# Mutating a nanobody against a Paenibacillaceae transposase

The target is a transposase from Paenibacillaceae, possibly a single domain of it.

Target sequence: MYIQYTMDQLYLPMDLEDDIPPHHLVRVVNDAVNRLDDKIFAAAYPGGGRDSYHPKMLTKVIIYAYTQRIYSSRQIAKAVRENVMFMWIAGRQRPDFRTLNRFRSERIKDVLETIFTGVLQFLAKARALLRRWH

Starting nanobody (VHH): QVQLQESGGGLVQPGGSLRLSCAASGRTISTDFASWFRQAPGKEREFVAVALGGGGRTFYADSVQGRFTVSRDDAKNTVYLQMNSLKPEDTAVYYCAIIRFPSGYLPDLYWGQGTQVTVSA

Here is the predicted structure of the unmutated complex.
């Protein structure tokens, strides 16, 4: 006997949280970026009143993409539309590749090293990972 | 599982250079992050540099930007750290670290034994 399933859309997935395993890397990246001082992102604010994505969210998307070996803005833009982990960390926002390129090259360029360093330092210290010393 | 062996550490004068090597065996590391950390006496282990997997870019801690260069030779399964313009503050044990991101789970970290770098004033 097989578990039943349906291809019909029964409801809109309004809370992606239920589809994200509690120990998934995407949650670790979200936590790591949230621990960064918000002042790091001050240079990323364009100062305009235009529809700008939150720089912390864009940073989370980019950092998570790098852990998945996804580096091009076009592939990242595809991932936020098709991958539940990216959809979750992006808060369902769908930045296009031009937005991602501009953010990396103009807004966050000078602090991206600091951000990535902080995330990697956090990952190195995570108690869920075995640390071998010899 | 992967075994990591660092080499190339030593004693050097301020302004000098060293090149660290990290040879990996047991598994191909070409798709993993290949990184260097360091730990000075009485301090926590800190990030130095990383070369992302699959032909990705490199990232550096602010304290070493412009002076250190991480590289990898995937054909030799080996990671390098070229350290130029060394300062006494760079004195530490340097660790090679391989970071693997398995699908759907927390990353695996593999550490080498470390190599001592001493920059004497």
């Amino acid at each position: 006997m097989y578990i039943q399933y349906t291809m019909d859309q029964l409801y809109l997935p309004m809370d992606l949280e239920d589809d994200i395993p509690p120990h998934h890397l995407v949650r670790v990246v979200n936590d790591a970026v949230n621990r960064l001082d918000d002042k790091i992102f001050a240079a990323a604010y364009p100062g305009g009143g235009r529809d700008s994505y939150h720089p912390k969210m864009l940073t989370k998307v980019i950092i998570y993409a790098y852990t998945q070996r996804i580096y091009s803005s076009r592939q990242i833009a595809k991932a936020v539309r098709e991958n539940v982990m990216f959809m979750w960390i992006a808060g369902r926002q769908r930045p296009d590749f031009r937005t991602l390129n501009r953010f990396r090259s103009e807004r966050i360029k000078d602090v991206l090293e600091t951000i990535f360093t902080g995330v990697l330092q956090f990952l190195a210290k995570a108690r869920a990972l075995l640390r071998r010393w010899h | 599982q992967v075994q990591l062996q660092e080499s190339g550490g030593g004693l050097v004068q301020p302004g000098g250079s060293l090149r660290l090597s990290c040879a990996a065996s047991g598994r191909t590391i070409s798709t993993d992050f290949a990184s260097w950390f360091r730990q000075a006496p009485g301090k926590e282990r800190e990030f130095v540099a990383v070369a992302l997997g699959g032909g990705g870019r490199t990232f550096y801690a602010d304290s070493v930007q412009g002076r250190f260069t991480v590289s990898r030779d995937d054909a030799k399964n080996t990671v390098y750290l070229q350290m130029n313009s060394l300062k006494p503050e760079d004195t530490a044990v340097y660790y090679c670290a391989i970071i693997r991101f398995p699908s759907g789970y927390l990353p695996d970290l593999y550490w080498g034994q470390g190599t001592q770098v001493t920059v004497s004033a």

The starting design lies against a largely helical surface. Its F33 (CDR1), F47 (framework), and V50, L52 and F59 (CDR2) together cover the target's Y66, F116 and L120, while CDR3 reaches the target's L25, V28, L123 and A124. Binder T31 and G53 hydrogen-bond through the backbone to target R69 and Y71 respectively, and binder R57 forms a salt bridge with target E113.

The structures are computed models, so every effect on binding is a prediction rather than a measurement. Numbering is sequential along each chain, not by an antibody scheme. All mutations are in the binder, and each mutant is built on and compared with the running best, initially the starting design.

## Mutant 1: F101->Q

Problem: What happens when CDR3 takes the mutation F101->Q?

Solution: Predicted affinity is much lower. F101 rests against the target's L25, T67 and L123, whereas the mutant cannot be placed reliably. A polar amide is probably a poor substitute for a ring in this mostly hydrophobic spot.

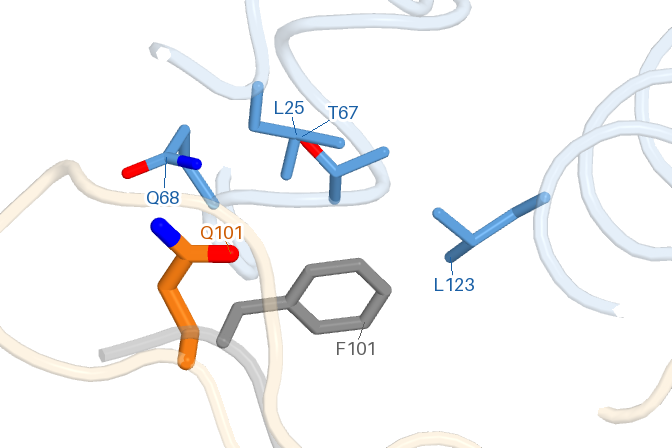
F101->Q beside target L25, T67, Q68 and L123, with the old side chain gray, the new one orange and target residues blue. These views use one predicted model apiece and draw its polar contacts as dashes; a bond that most other predictions lack is treated as absent in the text.

## Mutant 2: V50->D and L106->K

Problem: How does the design respond to V50->D in CDR2 with L106->K in CDR3?

Solution: The modelled interface deteriorates sharply. V50 lies on the target's F116 and L120, and L106 on its V28; the new contacts are uncertain. Both mutations bring charge to hydrophobic partners, which likely costs hydration without a compensating bond, but their effects cannot be separated.

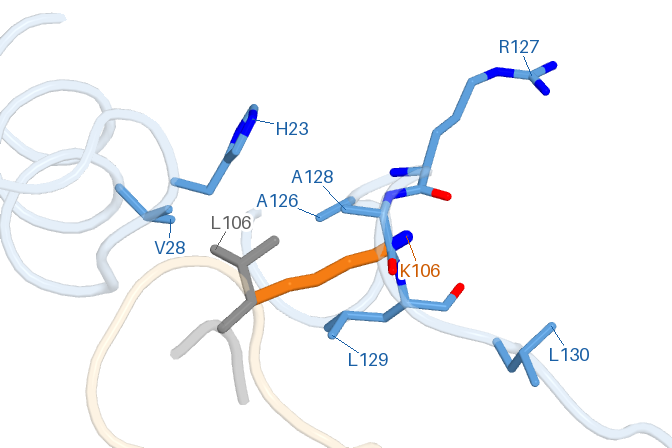
L106->K, overlaid on the earlier design's pose, near target H23, V28, L129 and L130.

## Mutant 3: I99->R

Problem: What does I99->R do in CDR3?

Solution: It is predicted to impair binding severely. I99 only grazes the target's L120, and the arginine mutant has no dependable pose. Even a lightly engaged position may be unable to hold a charge beside a hydrophobic surface.

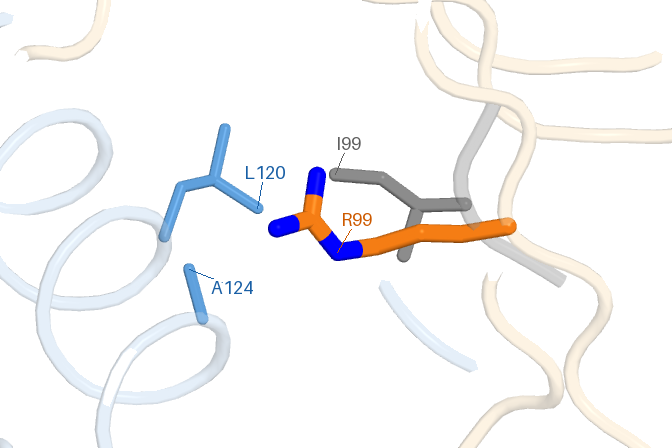
I99->R with target L120 and A124.

## Mutant 4: G56->N

Problem: What follows from G56->N in CDR2?

Solution: Predicted binding is weaker. G56 just brushes the target's Y71, and the mutant's placement is unclear. So faint a contact does not explain the loss; the loop may need glycine's backbone freedom.

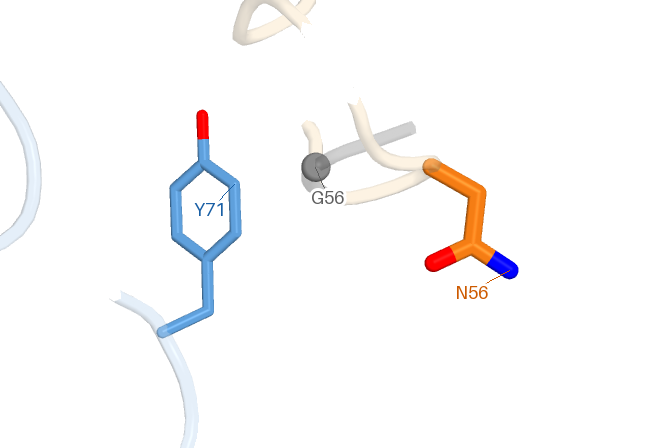
G56->N with target Y71.

## Mutant 5: G53->D and Y105->E

Problem: How do G53->D in CDR2 and Y105->E in CDR3 fare together?

Solution: The mutant underperforms badly in silico. G53 makes a backbone hydrogen bond to the target's Y71, while Y105 skims its H23 and L25. No trustworthy pose emerges for the mutant. A side chain at 53 might distort the bonded loop, though the glutamate could also be responsible.

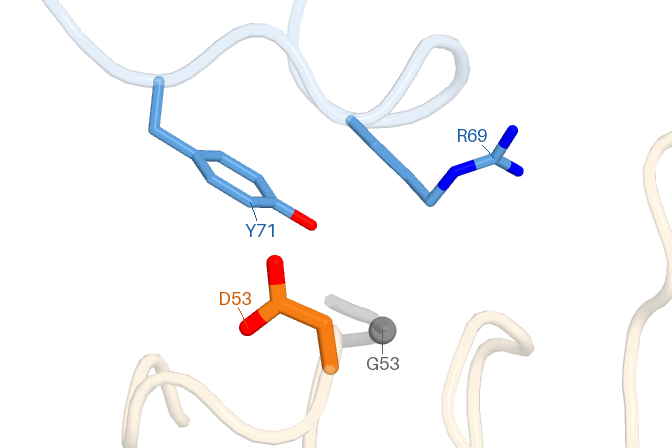
G53->D, overlaid on the earlier design's pose, with target R69 and Y71.

## Mutant 6: F101->L

Problem: What is the effect of F101->L in CDR3?

Solution: Predicted affinity falls steeply. The phenylalanine's contacts with target L25, T67 and L123 give way to an unresolved pose. Since leucine and glutamine both do poorly, hydrophobicity alone seems insufficient, and the ring's size or flat shape probably matters.

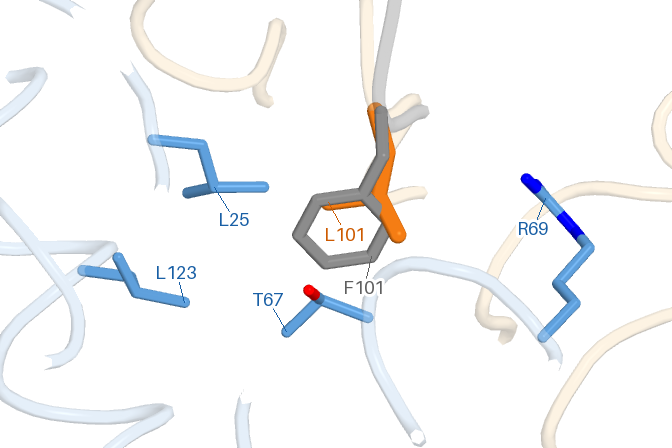
F101->L among target L25, T67, R69 and L123.

## Mutant 7: T31->S and F33->Q

Problem: What comes of pairing T31->S and F33->Q in CDR1?

Solution: Predicted binding is far weaker. T31 touches and hydrogen-bonds to the target's R69, and F33 spans its Y66, T67, F116 and L120. The mutant's contacts cannot be established. Losing the central ring is the likelier cause, although neither mutation is isolated.

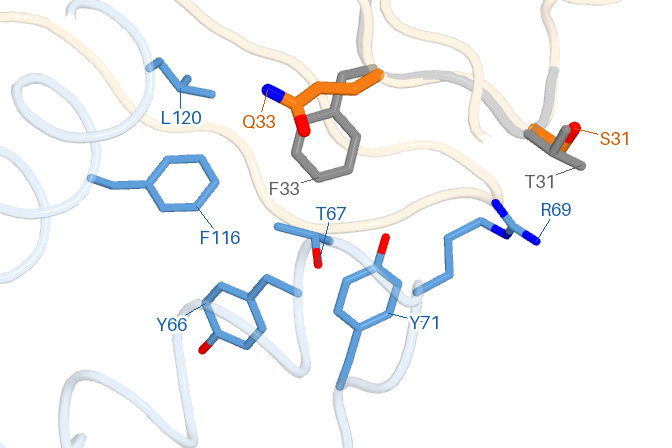
T31->S and F33->Q, overlaid on the earlier design's pose, with target Y66, T67, R69, F116 and L120.

## Mutant 8: F33->Y and F101->L

Problem: How does F33->Y in CDR1 combine with F101->L in CDR3?

Solution: The modelled interface deteriorates greatly. The original rings meet the target's T67 and neighbouring hydrophobic residues, but the mutant finds no convincing position. F101->L is already damaging alone, so this result says little about the tyrosine.

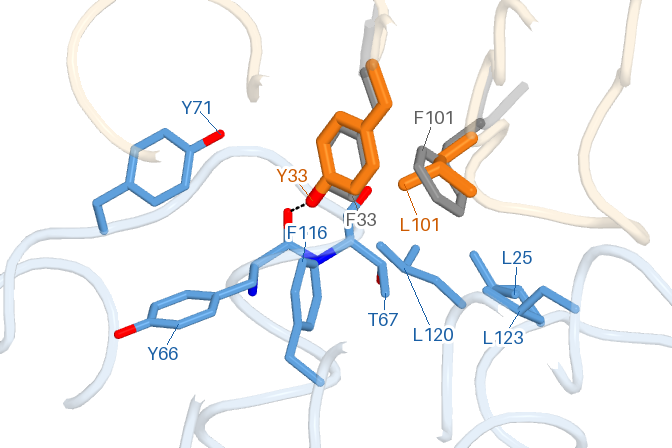
F33->Y and F101->L with target L25, Y66, T67, F116, L120 and L123.

## Mutant 9: L52->H and G53->Y

Problem: What happens to the design with L52->H and G53->Y in CDR2?

Solution: The pair is predicted to impair binding heavily. L52 nestles against the target's Y66, Y71 and F116, next to the G53 backbone bond, and the mutant's pose is in doubt. Histidine may be too polar for this aromatic cluster, or tyrosine may crowd the loop.

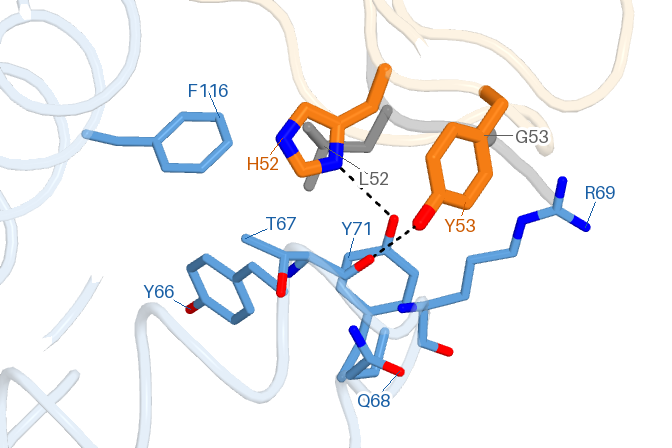
L52->H and G53->Y near target Y66, R69, Y71 and F116.

## Mutant 10: G54->P and G56->D

Problem: Where do G54->P and G56->D in CDR2 leave the design?

Solution: Predicted affinity is far lower. Both glycines sit at the edge of the target's Y71, with G54 also grazing its R69, and the mutant has no reliable placement. These slight contacts suggest a problem of loop shape, which proline in particular restricts, but either mutation could contribute.

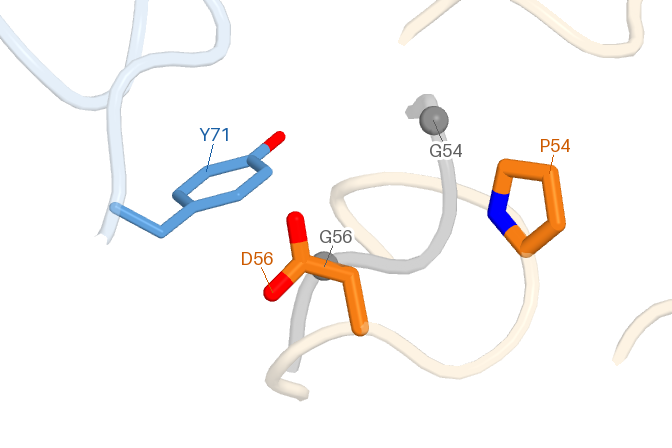
G54->P and G56->D, overlaid on the earlier design's pose, with target Y71.

## Mutant 11: F59->L and L106->W

Problem: What results from F59->L in CDR2 together with L106->W in CDR3?

Solution: This mutant underperforms in silico. F59 covers the target's Y66, L112, E113 and F116, and L106 meets its V28; what replaces these contacts is uncertain. Both positions stay hydrophobic, so the trouble may be fit, with too little bulk at 59 or too much at 106.

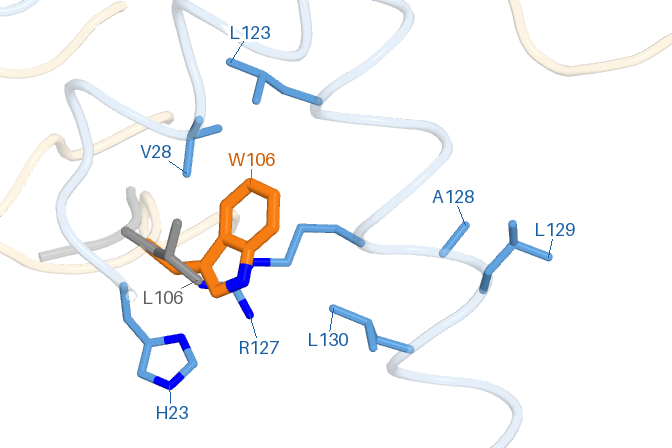
L106->W near target H23, V28, L123, L129 and L130.

## Mutant 12: F33->Y

Problem: What does F33->Y in CDR1 do by itself?

Solution: Predicted binding is much weaker. F33 is enclosed by the target's Y66, T67, F116 and L120, yet adding just a hydroxyl leaves the pose unsettled. The site probably has little room or tolerance for a polar group, which also fits the glutamine in mutant 7.

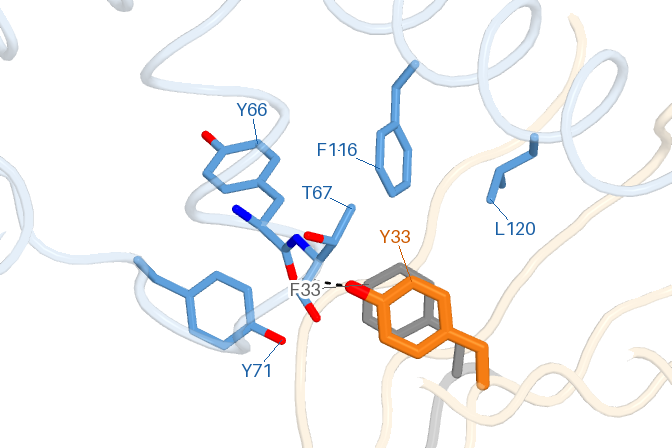
F33->Y among target Y66, T67, Y71, F116 and L120.

## Mutant 13: T31->E

Problem: How does T31->E in CDR1 affect the design?

Solution: Predicted affinity is essentially unchanged. E31 forms a salt bridge with the target's R69 in place of threonine's packing and backbone hydrogen bond. Meanwhile, binder F33 loses contact with target Y66 and T67, so the gain and losses may cancel. The mutation is not kept.

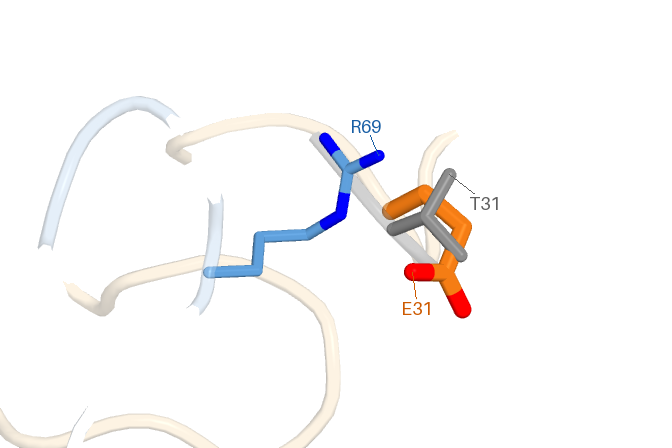
T31->E with target R69.

## Mutant 14: G54->S

Problem: What is the outcome of G54->S in CDR2?

Solution: The modelled interface deteriorates drastically. G54 makes only glancing contact with the target's R69 and Y71, and the mutant cannot be positioned with confidence. Contacts alone do not account for this. Together with mutant 10, it suggests a backbone conformation that favors glycine.

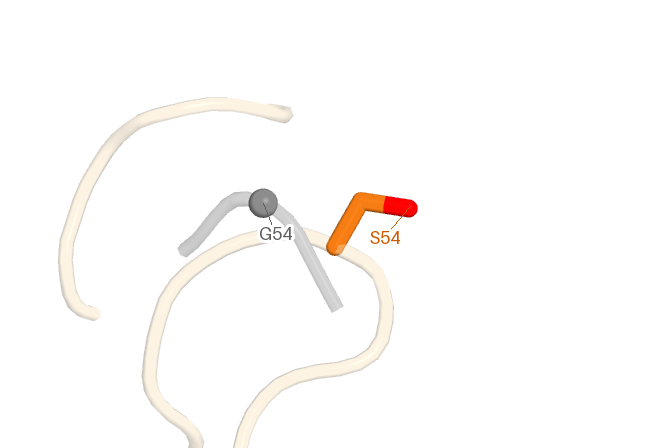
G54->S, with no target residue close enough to be drawn.

## Mutant 15: I99->F

Problem: How does the design fare with I99->F in CDR3?

Solution: Predicted affinity is much higher. F99 packs against the target's L120, which isoleucine hardly reaches. Binder F37 also gains contact with target Q121, while binder F59 loses target L112. The ring probably fills hydrophobic space that arginine's charge does not suit. I99->F is carried forward as the running best.

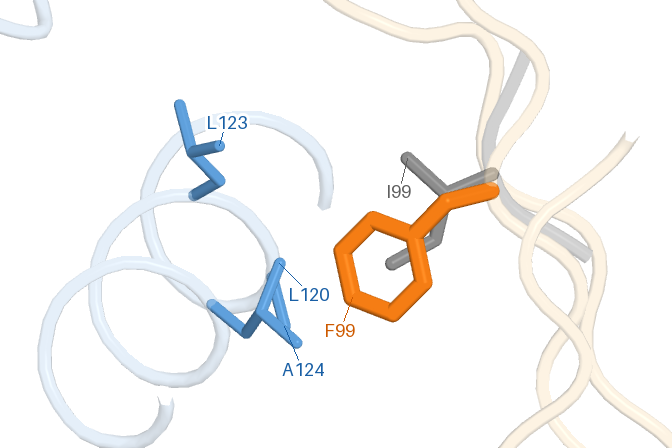
I99->F with target L120, L123 and A124.

## Mutant 16: Y105->H and D108->E

Problem: What do Y105->H and D108->E in CDR3 do to the running best?

Solution: They are predicted to improve binding greatly, and both are kept. Previously, Y105 only brushes the target's L25, and D108 its R127. Now H105 forms a backbone-to-backbone hydrogen bond with L25 and leans on target R131, while E108 packs against R131 and makes a salt bridge with it. Glutamate's extra reach may allow that pairing, but neither mutation is tested alone.

Elsewhere, binder F59 regains target L112, F99 adds target L123, and L106 shifts from target V28 to H23. Binder F33 loses target F116, and F37 loses target Q121.

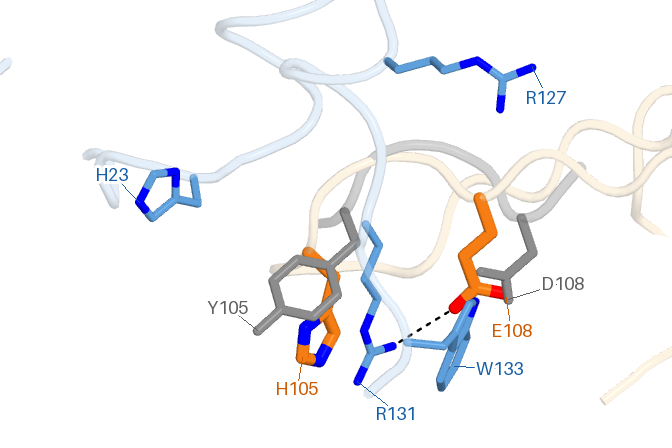
Y105->H and D108->E with target H23, R127, R131 and W133.

## What this target wants from a binder

The best design overall carries I99->F, Y105->H and D108->E. It far outperforms the starting design in silico, and its interface is modelled with confidence.

Final sequence: QVQLQESGGGLVQPGGSLRLSCAASGRTISTDFASWFRQAPGKEREFVAVALGGGGRTFYADSVQGRFTVSRDDAKNTVYLQMNSLKPEDTAVYYCAIFRFPSGHLPELYWGQGTQVTVSA

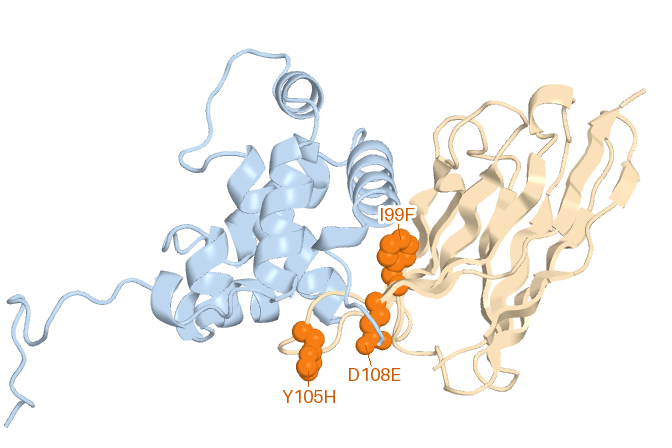
The whole final complex, with the target pale blue, the binder pale orange and side chains that differ from the start as orange spheres.

The predictions favor a hydrophobic center built on phenylalanines: binder F33 against target Y66, T67 and L120, F99 against L120 and L123, and F101 against L25 and T67. Binder F37, F47, V50, L52 and F59 extend this surface, although none is mutated alone.

Around that center, the favored design pairs binder E108 with target R131, R57 with E113, and E44 with K125. Binder H105 bonds to the backbone of target L25, and L106, P107 and L109 lie against target L130. A new salt bridge is no guarantee, since T31->E brings no predicted gain.

The predictions also favor keeping binder G54 and G56, and less certainly G53, which is only changed in combination. They argue against charged or polar groups in the hydrophobic center, even a hydroxyl at 33, and against trading the ring at 101 for a smaller side chain.